Side chains at the interface of a minibinder and ribonuclease H

A tryptophan on a strand of bacterial ribonuclease H lay at the centre of the site considered here, offering a binder both an aromatic ring and backbone groups able to form hydrogen bonds. The binder was a helical protein of 89 residues.

Target sequence: MSEPQRPHVVIFTDGACSGNPGPGGWGAILRFGEIEKELKGGENPTTNNRMELLAAISALEALKRSAIVDLTTDSQYVRQGITSWIFNWKKNGWRTSDKKPVKNVDLWQRLDAALKPHEVRWHWIKGHAGHAENERADELAREGLAENR

Starting binder: MDEKVYKKAKEILDEFFEMLEKNYPELLKNEKDLEMIRENFRMVFSILLSEFLLENGIVSPEEFFKYFRKYYGIMEEELLERIKKFRKR

This is the structural model for those sequences.
């Protein structure tokens, strides 16, 4: 309260989809020290990749102020986008080298906007390796999927 | 393990700068693009470091924070020095 400093938020995300396309869900856990907040949602029809993106987007959009964020994904799709995608946004107008629109460009642009206020560090993990937060994020994603069948 | 993490951190830096130099040399020339490069490097460095740590059996966020804090600043400073040298060419 006495000094302006950015909060530190740890975020775990997961997506799920039955079919591709099909009903899908996403889940996220946001941790602020000892306090946790759980988010979930879904969409039908959708894809797993869209739910993985939406999990990260929704978690970031839930933040009320600029933060230092450690954001975890087990999505190879998100990993590839983060390692390559930002230069396309800044250089090539969200097009592939073949000048076709980037798949899921709507969500990638939304993610880029959601990242902007924050100092984000991305983490890669293998899903379902017994980590409690990853398992809980998966449960939330599957709940979202079930609610959107 | 420290030495393996340092070598991986340097590899990430080397590959990131090489990719910029090869594919986006105009970004390296313009001061206005420096912040975007730094933000990108942070995100790329963090995800590749966390992947490497996982591959080596290190799964805890606390251990990630330890290694990230130890090596990220060093590699970011080296990135900035390489950009300065590139601009002098």
């Amino acid at each position: 309260m006495s000094e302006p400093q950015r909060p530190h938020v740890v975020i775990f995300t997961d997506g799920a989809c039955s079919g591709n396309p099909g009903p899908g869900g996403w889940g996220a856990i946001l941790r602020f020290g000892e306090i946790e907040k759980e988010l979930k949602g879904g969409e039908n029809p959708t894809t797993n990749n869209r739910m993985e993106l939406l999990a990260a987007i929704s978690a970031l959009e839930a933040l009320k102020r600029s933060a230092i964020v450690d954001l975890t994904t087990d999505s190879q799709y998100v990993r590839q986008g983060i390692t390559s995608w930002i230069f396309n946004w800044k250089k090539n107008g969200w097009r592939t080298s073949d000048k076709k629109p980037v798949k899921n460009v709507d969500l990638w642009q939304r993610l880029d906007a959601a990242l902007k206020p924050h100092e984000v560090r991305w983490h890669w993990i293998k899903g379902h390796a017994g980590h409690a937060e990853n398992e809980r994020a998966d449960e939330l994603a599957r709940e979202g999927l079930a609610e959107n069948r | 393990m420290d030495e393996k993490v340092y070598k991986k951190a340097k590899e990430i830096l080397d590959e990131f700068f090489e990719m910029l130099e090869k594919n986006y040399p105009e970004l390296l020339k313009n001061e206005k693009d420096l912040e975007m490069i730094r933000e990108n490097f942070r995100m790329v460095f963090s995800i590749l470091l966390s992947e490497f740590l996982l591959e080596n059996g290190i799964v805890s966020p606390e251990e990630f924070f330890k290694y990230f804090r130890k090596y990220y600043g060093i590699m970011e400073e080296e990135l900035l020095e390489r950009i300065k040298k590139f601009r002098k060419r």

Binding was never measured, and every structure and outcome below was predicted by computation. The binder's third helix ran along that tryptophan, target W122, and the neighbouring helical surface. Each candidate was made by mutating the best binder so far, called the parent, and was compared with it.

The first candidate, M43K, replaced a third-helix methionine that rested against target L115 and W122. With lysine introduced, the predicted verdict for binding was severe impairment. No reliable bound arrangement emerged, probably because a charge was poorly suited to these nonpolar neighbours.

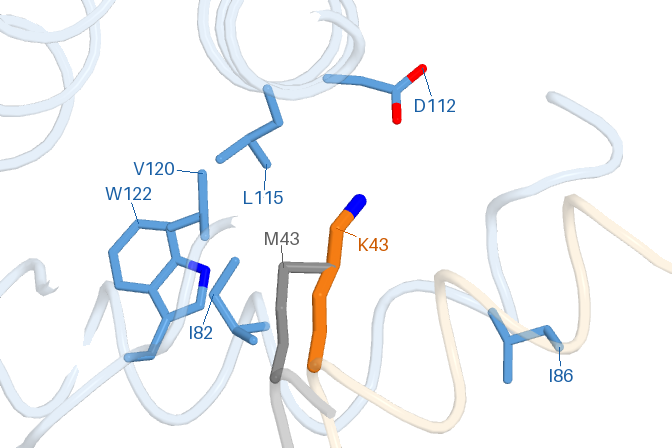
M43K, with the old side chain gray, the new one orange, and target residues including L115 and W122 blue. Dashes in these pictures mark polar contacts in a single prediction; the text goes by what most predictions agree on, which may be fewer bonds.

R42F and F64L came together. Binder R42 had touched target E119 and R121 and hydrogen-bonded to the V120 backbone, while F64, on the fourth helix, met target H123. Predicted binding after these mutations was greatly reduced. The binder could not be placed with confidence, and neither mutation could be blamed separately.

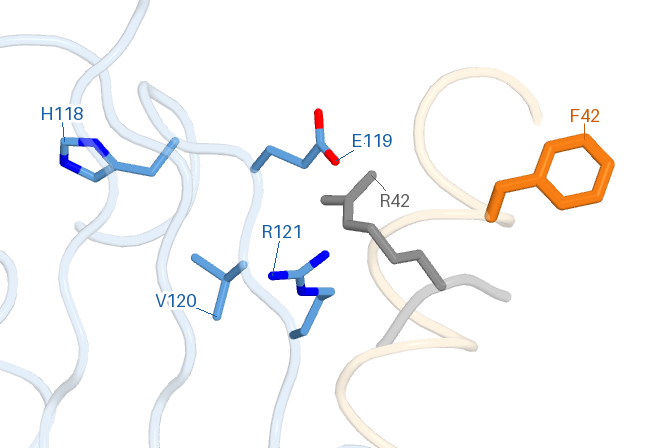
R42F overlaid on the parent's pose, near target E119, V120 and R121.

Y24W changed a loop tyrosine lying against target F87 and K91, and M43V shortened the methionine beside target L115 and W122. The computed change in binding was a large decrease. The pose became uncertain. Valine may have lacked the reach of methionine, though the bulkier tryptophan could also have contributed.

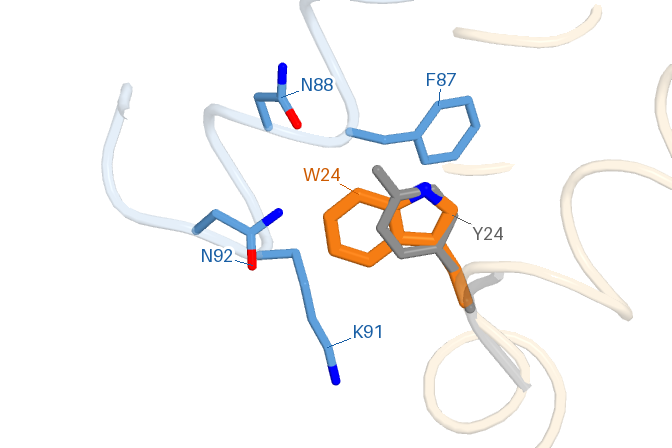
Y24W overlaid on the parent's pose, near target F87 and K91.

E51R replaced a third-helix glutamate that touched target W124 and formed a salt bridge with target R79. The expected effect on affinity was strongly detrimental. No dependable complex was obtained, plausibly because an attractive pair had become two positive charges.

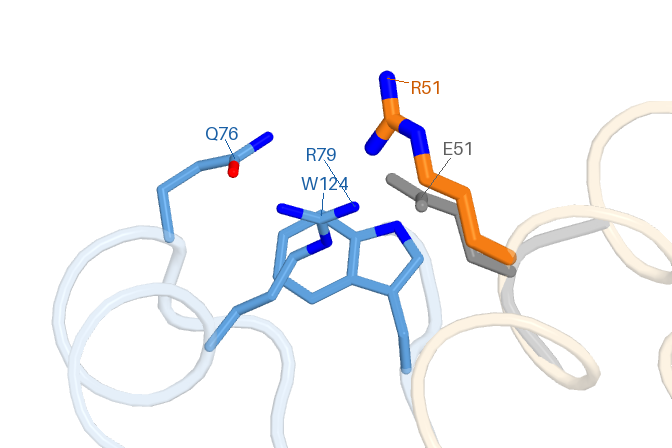
E51R overlaid on the parent's pose, near target R79 and W124.

L54Y was paired with V59K. The leucine, late in the third helix, leaned on target I125, and the loop valine grazed target H131. With both introduced, the predicted verdict was improvement, and this candidate became the parent. Y54 reached target K126 as well as I125, K59 still only grazed H131, and binder M19 left target F87. The broader ring may have helped, but neither mutation was tested alone.

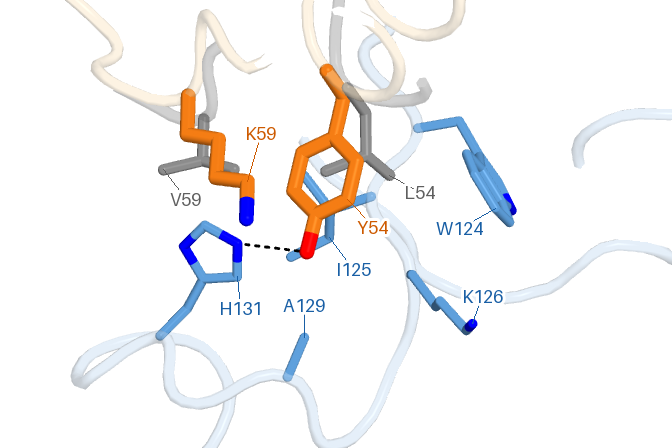
L54Y and V59K with target I125, K126 and H131.

I47M altered the middle of the third helix, where isoleucine contacted target R79, W122, H123 and W124 and shared a backbone hydrogen bond with W122. Modelled binding afterwards was improved, and the mutation was carried forward. Methionine kept those contacts and added target I82 and T83, while binder V44 also met T83. Its longer, flexible chain probably fitted the space between strand and helix better.

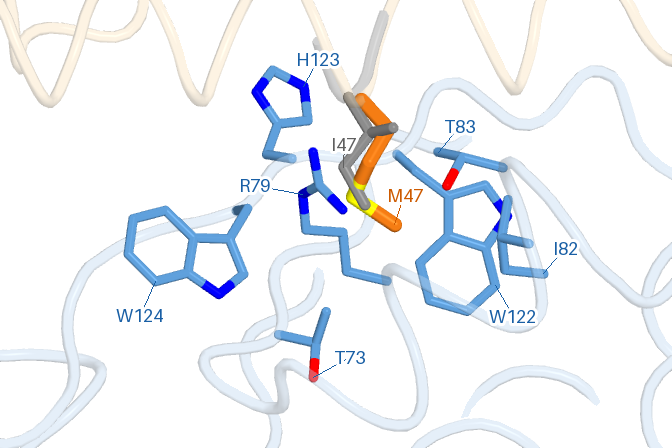
I47M with target R79, I82, T83 and W122.

D33Y replaced an aspartate early in the third helix that had no persistent target contact. The computed change in binding was a decrease. Tyrosine found no steady partner either, so the contacts did not explain the loss.

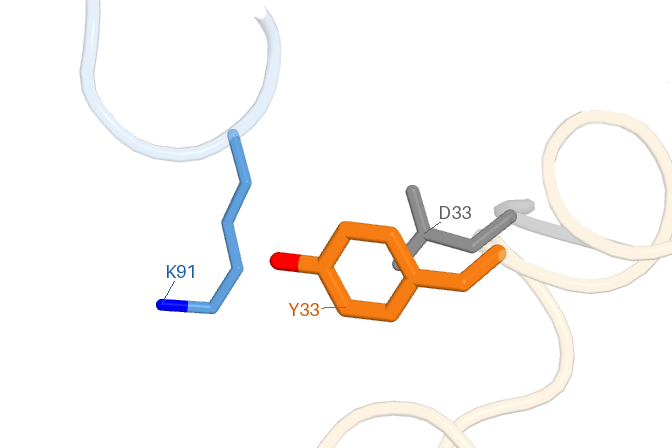
D33Y with target K91.

F68W enlarged a fourth-helix ring that lay against target R121. The expected effect on affinity was beneficial, and W68 joined the parent. Tryptophan met the same arginine, while binder M47 lost touch with target H123. A wider ring with a polar NH may have suited this charged surface better than phenylalanine.

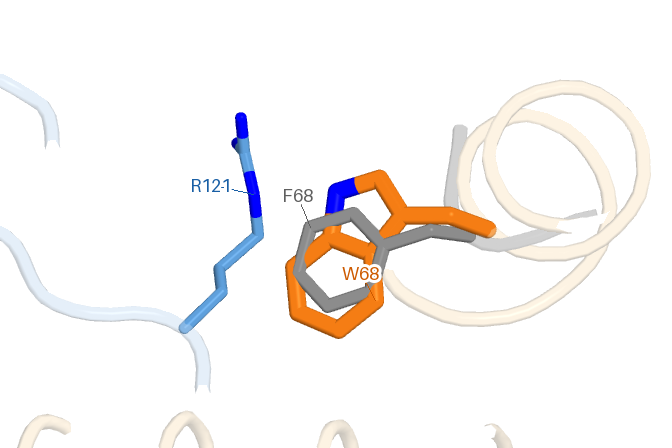
F68W with target R121.

S50T added a methyl group to a third-helix serine that touched target H123 and hydrogen-bonded to the W124 backbone. With threonine introduced, the predicted verdict was impairment. Its hydrogen bond went to H123 instead, suggesting that the branch hindered the hydroxyl's approach to the strand backbone.

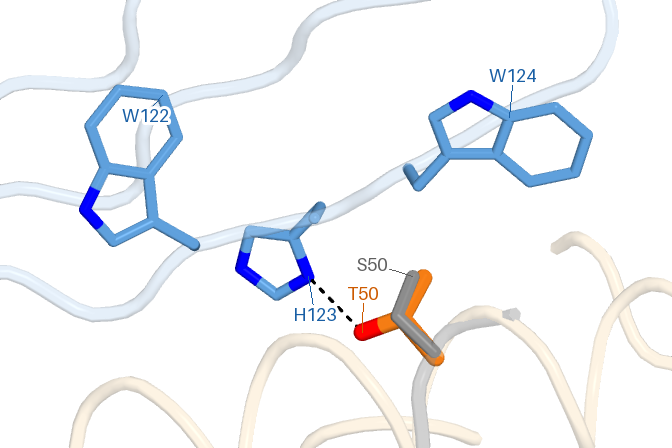
S50T with target H123 and W124.

R42K preserved the charge of an arginine that lay against target E119 and hydrogen-bonded to the V120 backbone. Predicted binding after the mutation was sharply reduced. Lysine formed a salt bridge with E119 but lost the backbone bond. Arginine's reach and hydrogen-bonding geometry apparently mattered more than charge alone.

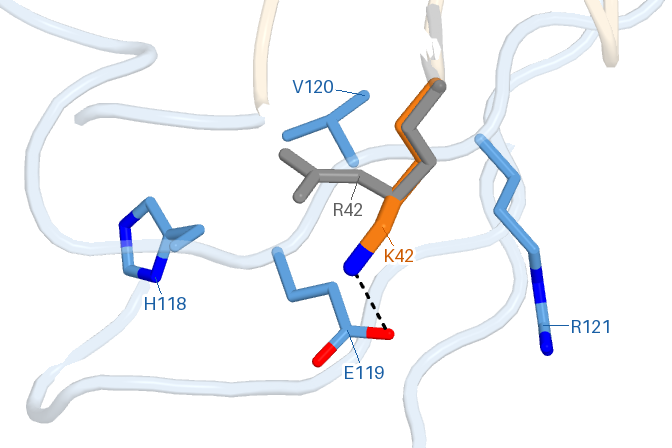
R42K with target E119 and V120.

W68E put an acid in place of the tryptophan resting on target R121. The computed change in binding was essentially none, and the parent kept W68. Glutamate hydrogen-bonded to target H123, while binder M47, Y54 and P61 gained contacts with target H123, W124 and H131, respectively. These gains may have offset the lost ring.

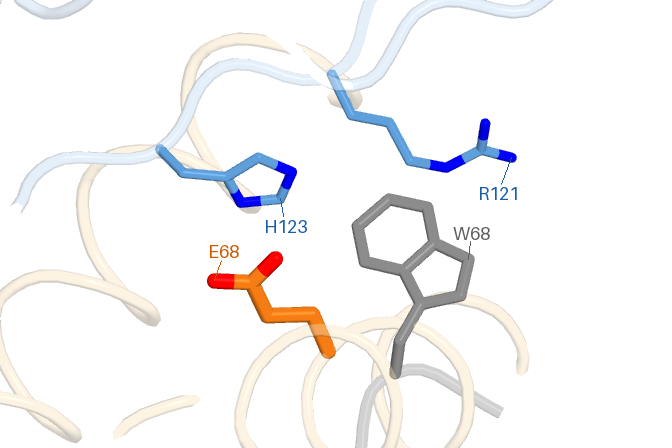
W68E with target R121 and H123.

M43A and F64I trimmed the methionine now touching target L115, V120 and W122 and the phenylalanine against target H123. The expected effect on affinity was highly detrimental. Alanine only brushed target I82 and W122, and isoleucine scarcely reached H123. Lost packing at either position could have been responsible.

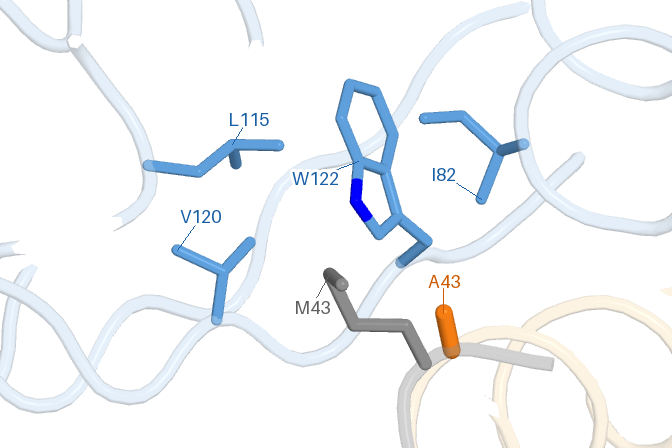
M43A with target L115, V120 and W122.

M47F replaced the methionine among target R79, I82, T83, W122 and W124, while W68F restored the original ring beside target R121. With both introduced, the predicted verdict was severe impairment. F47 additionally touched target T73, V78 and H123, and F68 stayed on R121. The rigid ring at 47 may have crowded the site, but the candidate also undid an earlier gain.

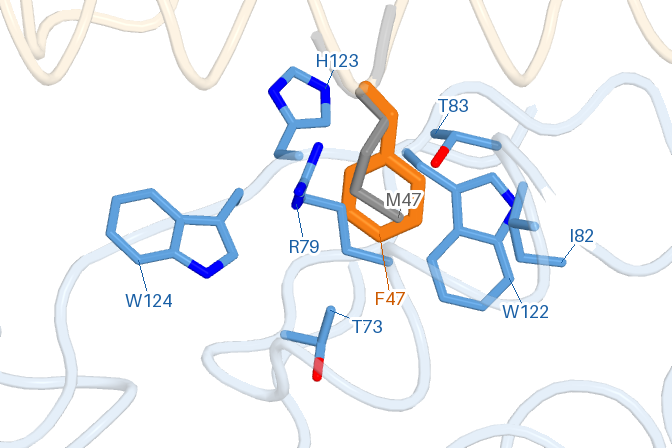
M47F with target T73, I82 and W122.

D33F returned to the aspartate without a steady target partner. Modelled binding afterwards was greatly reduced. Phenylalanine made no lasting contact, again leaving no explanation at the interface. Both aromatic replacements might have disturbed the binder itself, since aspartate often stabilizes the beginning of a helix.

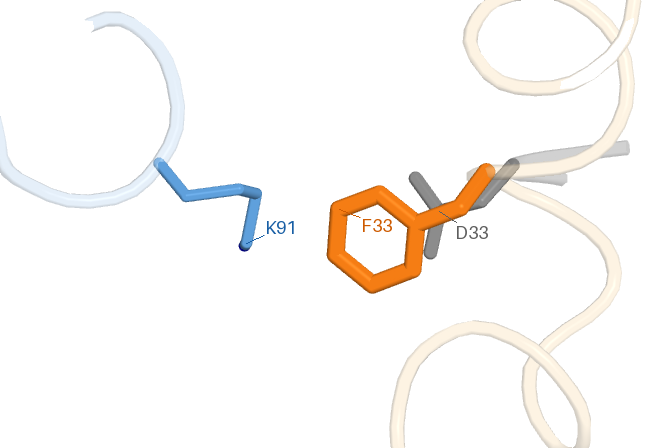
D33F with target K91.

V44R and S50Y enlarged two third-helix residues, the valine against target T83 and the serine that touched target H123 and bonded to the W124 backbone. The computed change in binding was a large decrease. R44 hydrogen-bonded to the T83 backbone, Y50 kept H123 but lost the W124 bond, and binder Y54 left target K126. The missing bond echoed S50T, although the arginine may have shared responsibility.

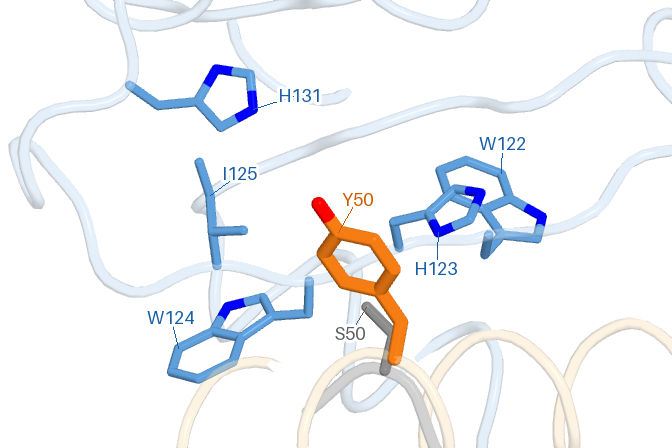
S50Y with target H123 and W124.

M43G removed the side chain contacting target L115, V120 and W122, and F64I again replaced the ring on target H123. The expected effect on affinity was strongly detrimental. Both new residues made only glancing contact. As with alanine, lost packing was a likely cause, but the two mutations could not be separated.

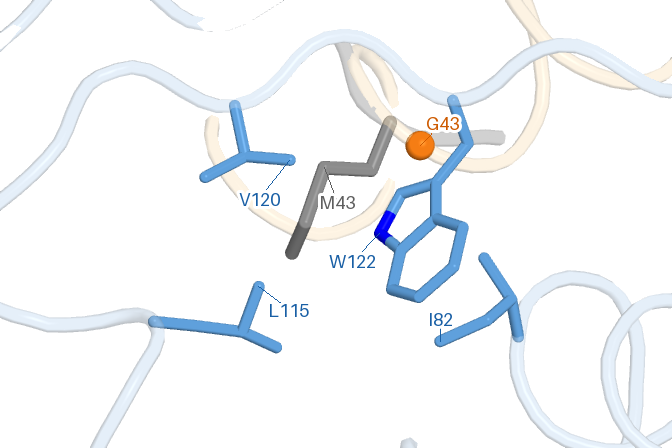
M43G with target L115, V120 and W122.

Y24N shrank the loop tyrosine on target F87 and K91. With asparagine introduced, the predicted verdict was no appreciable change, and the parent was retained. N24 only skimmed target N88 and K91, while binder M36 picked up K91 and M19 left F87. The ring seemed dispensable, perhaps because M36 compensated.

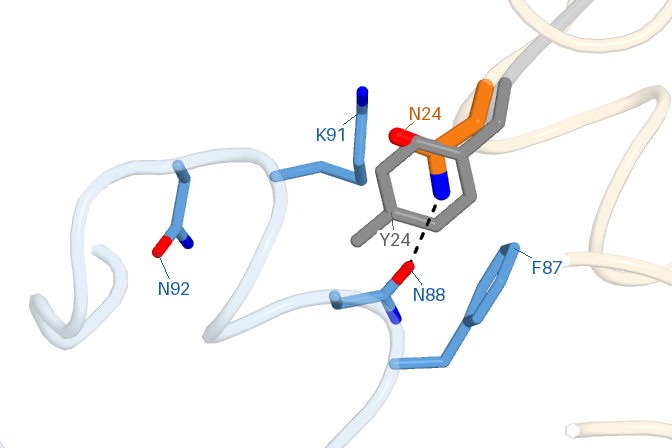
Y24N with target F87, N88 and K91.

The best design overall carried I47M, L54Y, V59K and F68W, and was predicted to bind far better than the start.

Final binder: MDEKVYKKAKEILDEFFEMLEKNYPELLKNEKDLEMIRENFRMVFSMLLSEFLYENGIKSPEEFFKYWRKYYGIMEEELLERIKKFRKR

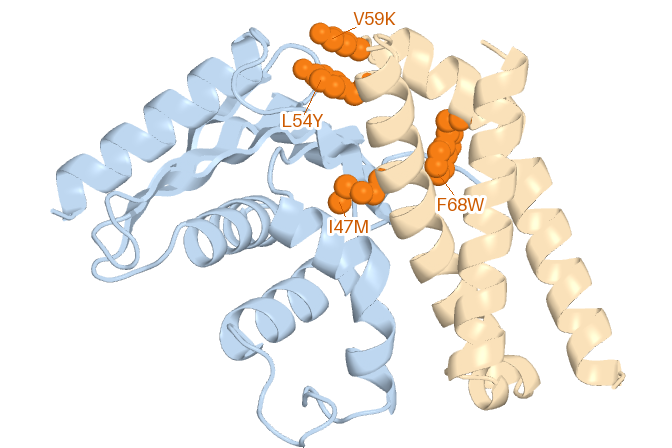
The final complex, with the target pale blue, the binder pale orange and side chains differing from the start as orange spheres.

The predictions favored a binder whose third helix combined nonpolar packing with hydrogen bonds to the target's strand. Methionine suited position 43, against target L115, V120 and W122, and position 47, spanning from W122 to target I82 and T83. Binder R42, S46 and S50 bonded to the backbone of target V120, W122 and W124, respectively, although S46 was never varied, and an acid at 51 paired with target R79.

Around this core, the predictions favored Y54 together with K59, retained F64 against target H123, and accepted tryptophan or glutamate at 68 and tyrosine or asparagine at 24. They disfavored a positive charge at 43 or 51, aromatic residues at 33, and combinations that shortened 43 or put a ring at 47. Even conservative mutations at 42 and 50 fared poorly, and both gave up a hydrogen bond to the target's backbone.